# Tuning a minibinder against ribosomal protein eL14

The target is large ribosomal subunit protein eL14 from Methanothermobacter thermautotrophicus.

Target sequence: MAAIEVGRVCVKTAGREAGENGVILDIIDKNFVEVVGVNVKNRRCNVSHLEPTENKIELKSDDIEEIKKELESLE

Starting binder sequence: SIENLSVEELKALHAKYDAAVVSGKLNPKKMSKEERKSFIRDLKELIEDFERSGVEDYSYYKMNLEVLINDYMDPDEEEENQ

Predicted structure:
Amino acid sequence: MAAIEVGRVCVKTAGREAGENGVILDIIDKNFVEVVGVNVKNRRCNVSHLEPTENKIELKSDDIEEIKKELESLE
Amino acid sequence: SIENLSVEELKALHAKYDAAVVSGKLNPKKMSKEERKSFIRDLKELIEDFERSGVEDYSYYKMNLEVLINDYMDPDEEEENQ
Repeated sequence: MAAIEVGRVCVKTAGREAGENGVILDIIDKNFVEVVGVNVKNRRCNVSHLEPTENKIELKSDDIEEIKKELESLE
Repeated sequence: SIENLSVEELKALHAKYDAAVVSGKLNPKKMSKEERKSFIRDLKELIEDFERSGVEDYSYYKMNLEVLINDYMDPDEEEENQ
């Protein structure tokens, strides 16, 4: 089972951005995380509204644009 | 009297909204702007109802309802001029 952790790539399962990929930037508490993606605004999401994938990104900076570039280039 | 919902009824309503959102039954891509605004109003009213109820886990319910509101509101309000 893929873990909910900083750098984990997830798919949003609900809302306008449903189906879009996002990466977890920060763990707020057991129920909420901060997420950003190429087509996903940086904001809080409920963990139960996310489906974690096998992909994980090492977040080396706080620069959102660099993070989006890494998400697009996943290797 | 039917003036106010009990704490348990409020929790049930919250669960119903959350499930509808997660299942895609309430899909913002298929809703009109007015339907989304109406849903957002309902979510905000539920936050107020939870606050008045004195529910123990108010911060959880408030935060989740705010997440739902933002998921339905931000693109429309920021890009209203379409």

All structures and binding outcomes here are computed predictions, not measurements.

## Trial 1

What is the expected binding outcome of M63L/L68Q/N70E in the starting binder?

Result: Probably about unchanged, so the starting design remains the running best. All three mutations lie in helix 3. Leucine at 63 rests against target F32 and R44 as methionine does, and position 68 still only grazes target H49. The hydrogen bond from position 70 to target R43 uses the binder's backbone, which may explain why it survives.

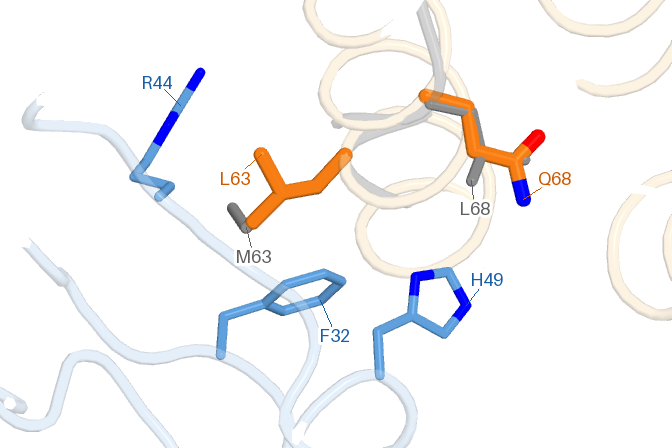
M63L and L68Q, with old side chains in gray, new ones in orange, and target F32, R44 and H49 in blue. In every panel, a dashed line is a polar contact in that particular model; the text goes by what most predictions agree on, which may be fewer bonds.

## Trial 2

Can the D18S/N70K variant out-bind the running best?

Result: No, it is predicted to fall far short. In the running best, D18 in helix 1 hydrogen-bonds to target H49. The variant cannot be placed reliably, so its contacts are unknown. Serine may be too short to reach the histidine, and lysine at 70 may be repelled by target R43.

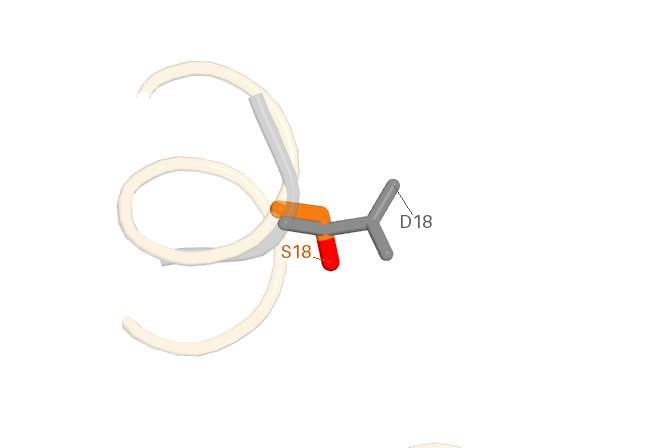
D18S, with the old binder laid onto the new pose and no target residue near enough to draw.

## Trial 3

Does L68Q/N70Y/P75W raise, lower or preserve binding to the target?

Result: It roughly preserves predicted binding and is not kept. Binder Y70 hydrogen-bonds to target R16 and E17 and lies against K41 and R43, while binder W75 in helix 4 meets target R16. However, Q68 makes no lasting contact, binder P28 leaves target G15, and binder V67 leaves target F32. The gains and losses may cancel.

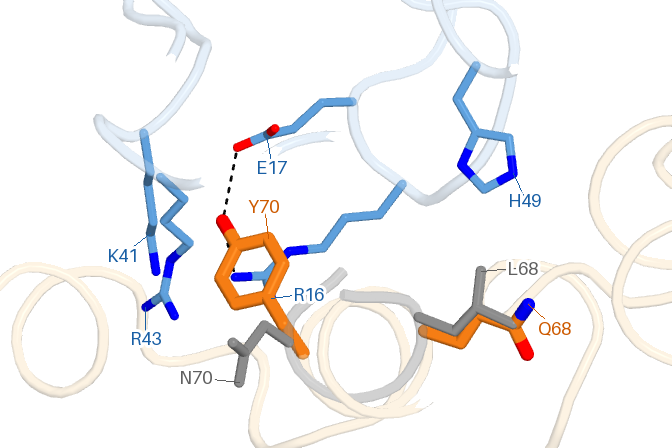
N70Y and L68Q with target R16, E17, K41, R43 and H49.

## Trial 4

Is the K29W/V67F/D74W variant expected to bind less or more avidly than the running best?

Result: Far less avidly. Binder loop residues K29 and D74 only brush the target beforehand, whereas V67 sits against target F32 and R44. No dependable pose emerges for the variant. The large aromatic rings may crowd the interface, particularly at 67, but none is tested alone.

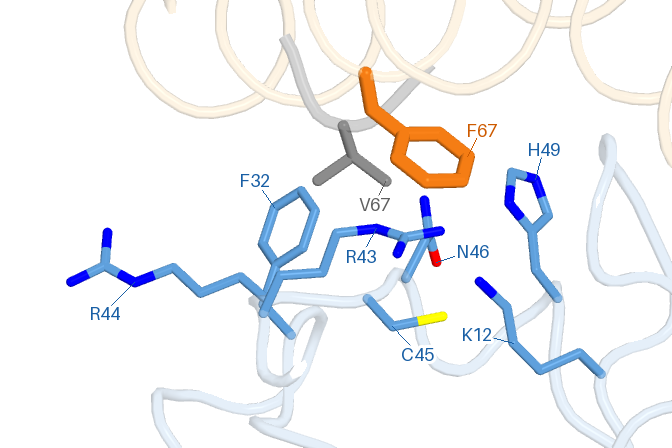
V67F with target K12, F32, R43, R44, C45, N46 and H49.

## Trial 5

What binding outcome is expected from V22K/K29R/P75E?

Result: Probably slightly diminished binding. In helix 1, K22 keeps valine's contact with target H49 and adds a hydrogen bond to target S48. Binder R29 bonds to the backbone of target R16, and binder E75 forms a salt bridge with target R43. Binder N70 loses its bond to that same R43, but the contacts do not clearly explain the decline.

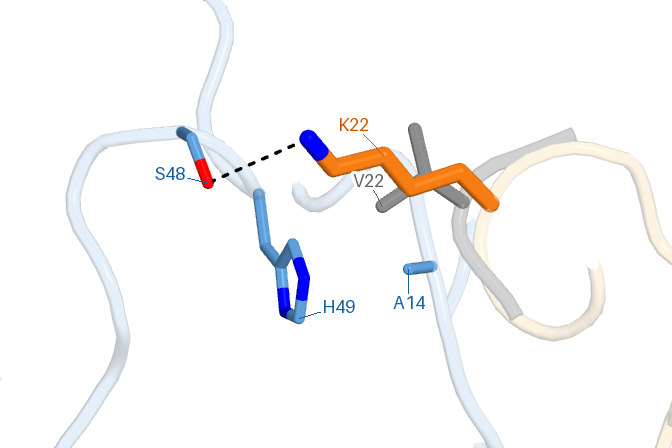
V22K with target A14, S48 and H49.

## Trial 6

Can the P28F/M63W/V67E variant out-bind the running best?

Result: Yes, by a large predicted margin, and it becomes the running best. In the binder's loop, F28 covers target G15 and R16 as proline does. The broad ring of W63 keeps target F32 and R44 and also reaches I28. Binder E67 trades valine's contacts for target C45 and H49, hydrogen-bonding to H49 and the backbone of target N46. Nearby, binder E66 gains a salt bridge with target R44.

Wider nonpolar coverage at 63 and a hydrogen-bond acceptor at 67 plausibly both help, though their shares cannot be separated.

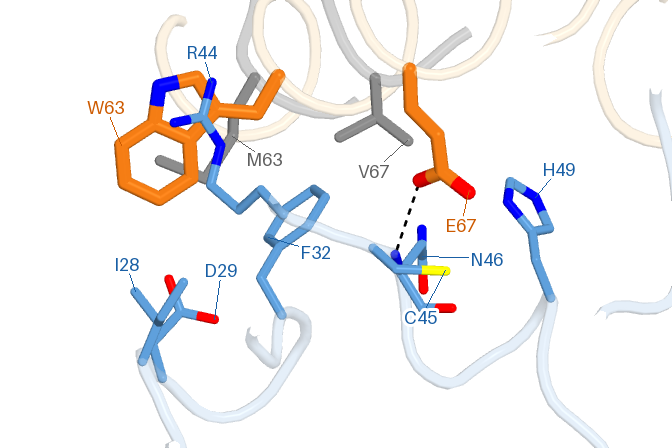
V67E and M63W with target I28, D29, F32, R44, C45, N46 and H49.

## Trial 7

Does W63Y/E66W/M73E raise, lower or preserve binding?

Result: It lowers predicted binding. The smaller ring of Y63 holds target F32 but loses I28 and R44. Tryptophan at 66 gives up the salt bridge with target R44 and finds no stable partner. Binder loop position 73 keeps its backbone bond to target R16. The loosened grip around target R44 is a likely cause, despite a new salt bridge between binder E77 and target K41.

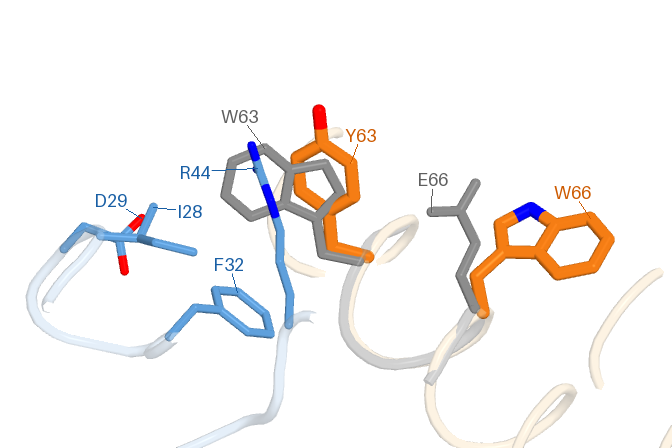
W63Y and E66W with target I28, D29, F32 and R44.

## Trial 8

Would the F28D/N70Q/P75Q variant bind less or more avidly than the running best?

Result: Far less avidly, by prediction. All three original binder residues touch target R16, and the variant has no trustworthy pose. Aspartate might seem a good partner for arginine, but it lacks the nonpolar surface that F28 lays over target G15 and R16, which may matter more.

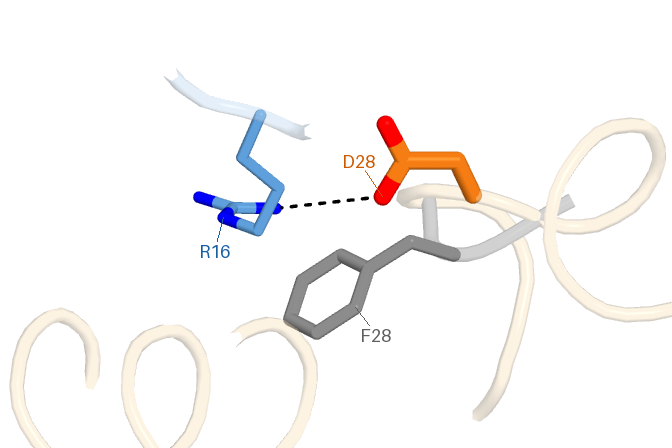
F28D with target R16, the old binder laid onto the new pose.

## Trial 9

What is the expected binding outcome of D18L/F28A/N70Y?

Result: Probably greatly diminished binding. Leucine at 18 loses the hydrogen bond to target H49, and alanine at 28 no longer reaches target G15 and R16. Binder D71 also loses its salt bridge with target K12. Tyrosine at 70 spreads across target R16, E17, K41 and R43, but apparently cannot make up for these losses.

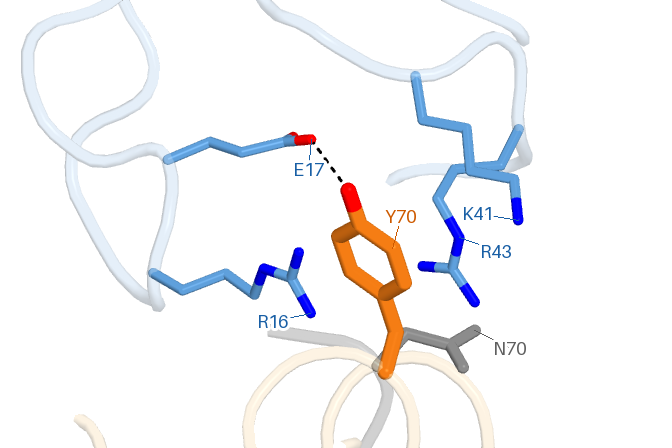
N70Y with target R16, E17, K41 and R43.

## Trial 10

Can the V21M/N64Q/E67F variant out-bind the running best?

Result: No, its modelled binding falls far short. Beforehand, binder V21 in helix 1 skims target A14, and binder N64 and E67 both hydrogen-bond to target N46. The variant's placement is too uncertain to show contacts. Phenylalanine cannot make glutamate's hydrogen bonds, and the longer glutamine may misalign the bond from 64, so either could contribute.

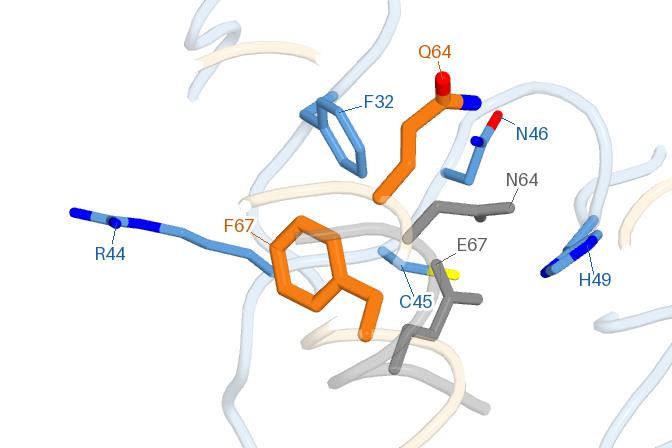
E67F and N64Q with target F32, R44, C45, N46 and H49.

## Trial 11

Does W63M/E67V/M73K raise, lower or preserve binding?

Result: It sharply lowers predicted binding. Binder positions 63 and 67 return to their starting residues and contacts, losing target I28 and the hydrogen bonds to target N46 and H49. The salt bridge from binder E66 disappears too. Since K73 keeps its backbone bond to target R16, the reversions are the likelier cause, although the added positive charge could also hurt.

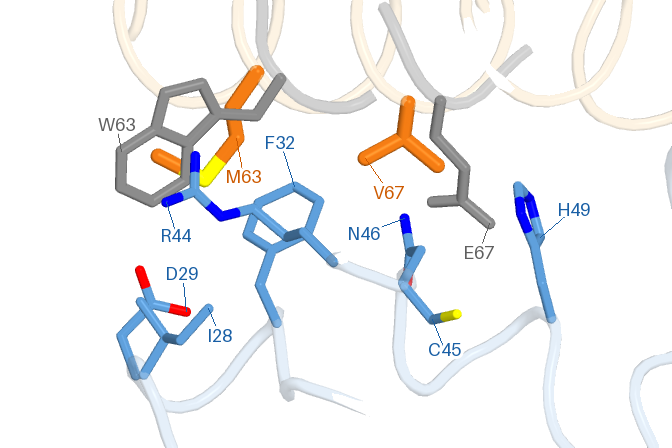
E67V and W63M with target I28, D29, F32, R44, C45, N46 and H49.

## Trial 12

Is the F28D/E67I variant predicted to bind less or more avidly than the running best?

Result: Far less avidly. The mutations remove the ring that covers target G15 and R16 and the carboxylate that bonds to target N46 and H49. With no reliable pose, the cause is uncertain, but the outcome agrees with earlier trials that replace either binder residue.

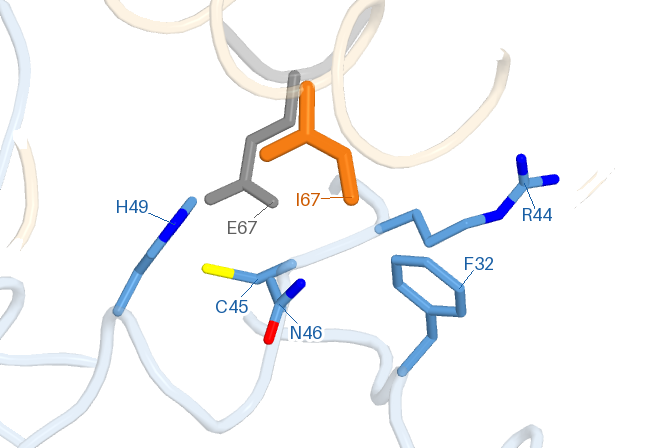
E67I with target F32, R44, C45, N46 and H49.

## Trial 13

What binding outcome is expected from D42F/N70Y?

Result: Probably improved binding, and both mutations join the running best. Asparagine at 70 has a backbone bond to target R16 and leans on R43. Tyrosine hydrogen-bonds to target R16 and lies against R16, K41 and R43, whose long, positive side chains suit an aromatic ring. Binder E67 also gains a salt bridge with target K12.

Position 42 in helix 2 has no lasting target contact before or after, but could act through the binder's fold. N70Y brings no overall gain in trials 3 and 9, so it cannot take sole credit.

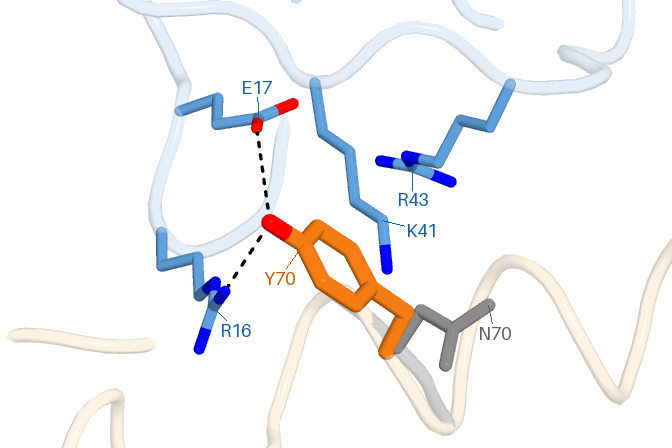
N70Y with target R16, E17, K41 and R43.

## Trial 14

Can the S38A/Y60Q/L65A variant out-bind the running best?

Result: Yes, by a slight predicted margin, and it becomes the running best. In helix 3, tyrosine at 60 rests on target N31 and F32. Glutamine keeps F32 and hydrogen-bonds to target D29 and N31, which may suit this polar edge better. Binder positions 38 in helix 2 and 65 in helix 3 remain out of regular contact, though indirect effects are possible. The salt bridge between binder E67 and target K12 is lost.

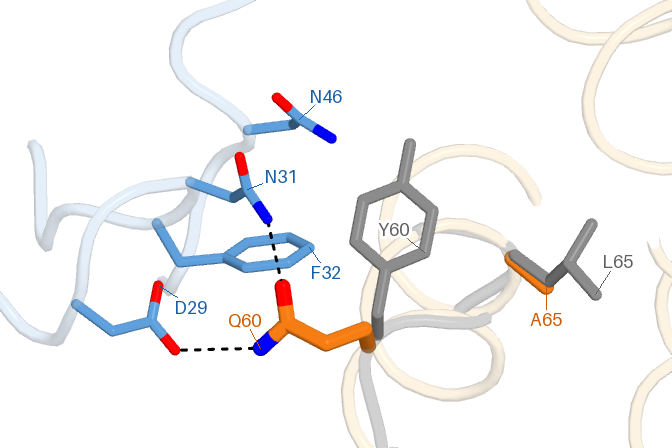
Y60Q and L65A with target D29, N31, F32 and N46.

## What this target wants from a binder

The overall best design carries P28F/S38A/D42F/Y60Q/M63W/L65A/V67E/N70Y and is predicted to bind far better than the start, with a confidently modelled interface.

Final binder sequence: SIENLSVEELKALHAKYDAAVVSGKLNFKKMSKEERKAFIRFLKELIEDFERSGVEDYSQYKWNAEELIYDYMDPDEEEENQ

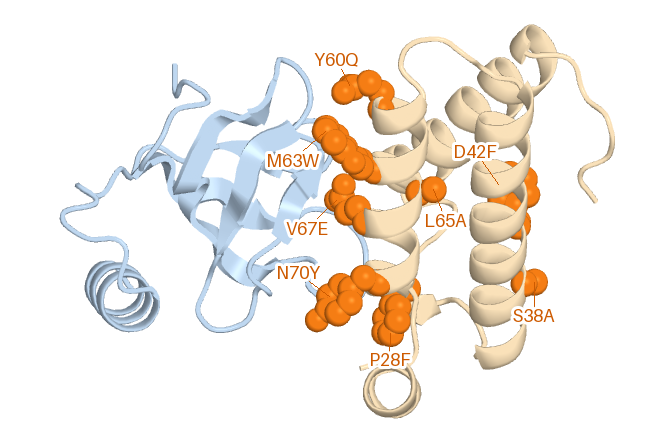
The final complex, with the target pale blue, the binder pale orange and side chains that differ from the start as orange spheres.

The predictions favor an interface carried by binder helix 3. It has a large aromatic at 63 over target I28, F32 and R44, an acid at 66 for target R44, and glutamate at 67 to hydrogen-bond with target N46 and H49. Binder N64 also bonds to target N46, and binder D71, never mutated, pairs with target K12 and R43. Tyrosine at 70 and glutamine at 60 fit well, on weaker evidence. Outside that helix, the predictions favor aspartate at 18 for target H49 and phenylalanine at 28 over target G15 and R16.

They disfavor variants with a nonpolar residue at 67, alanine or aspartate at 28, a replacement for D18, or the loss of W63 together with the E66 salt bridge. Because every trial combines mutations, each of these preferences is an inference.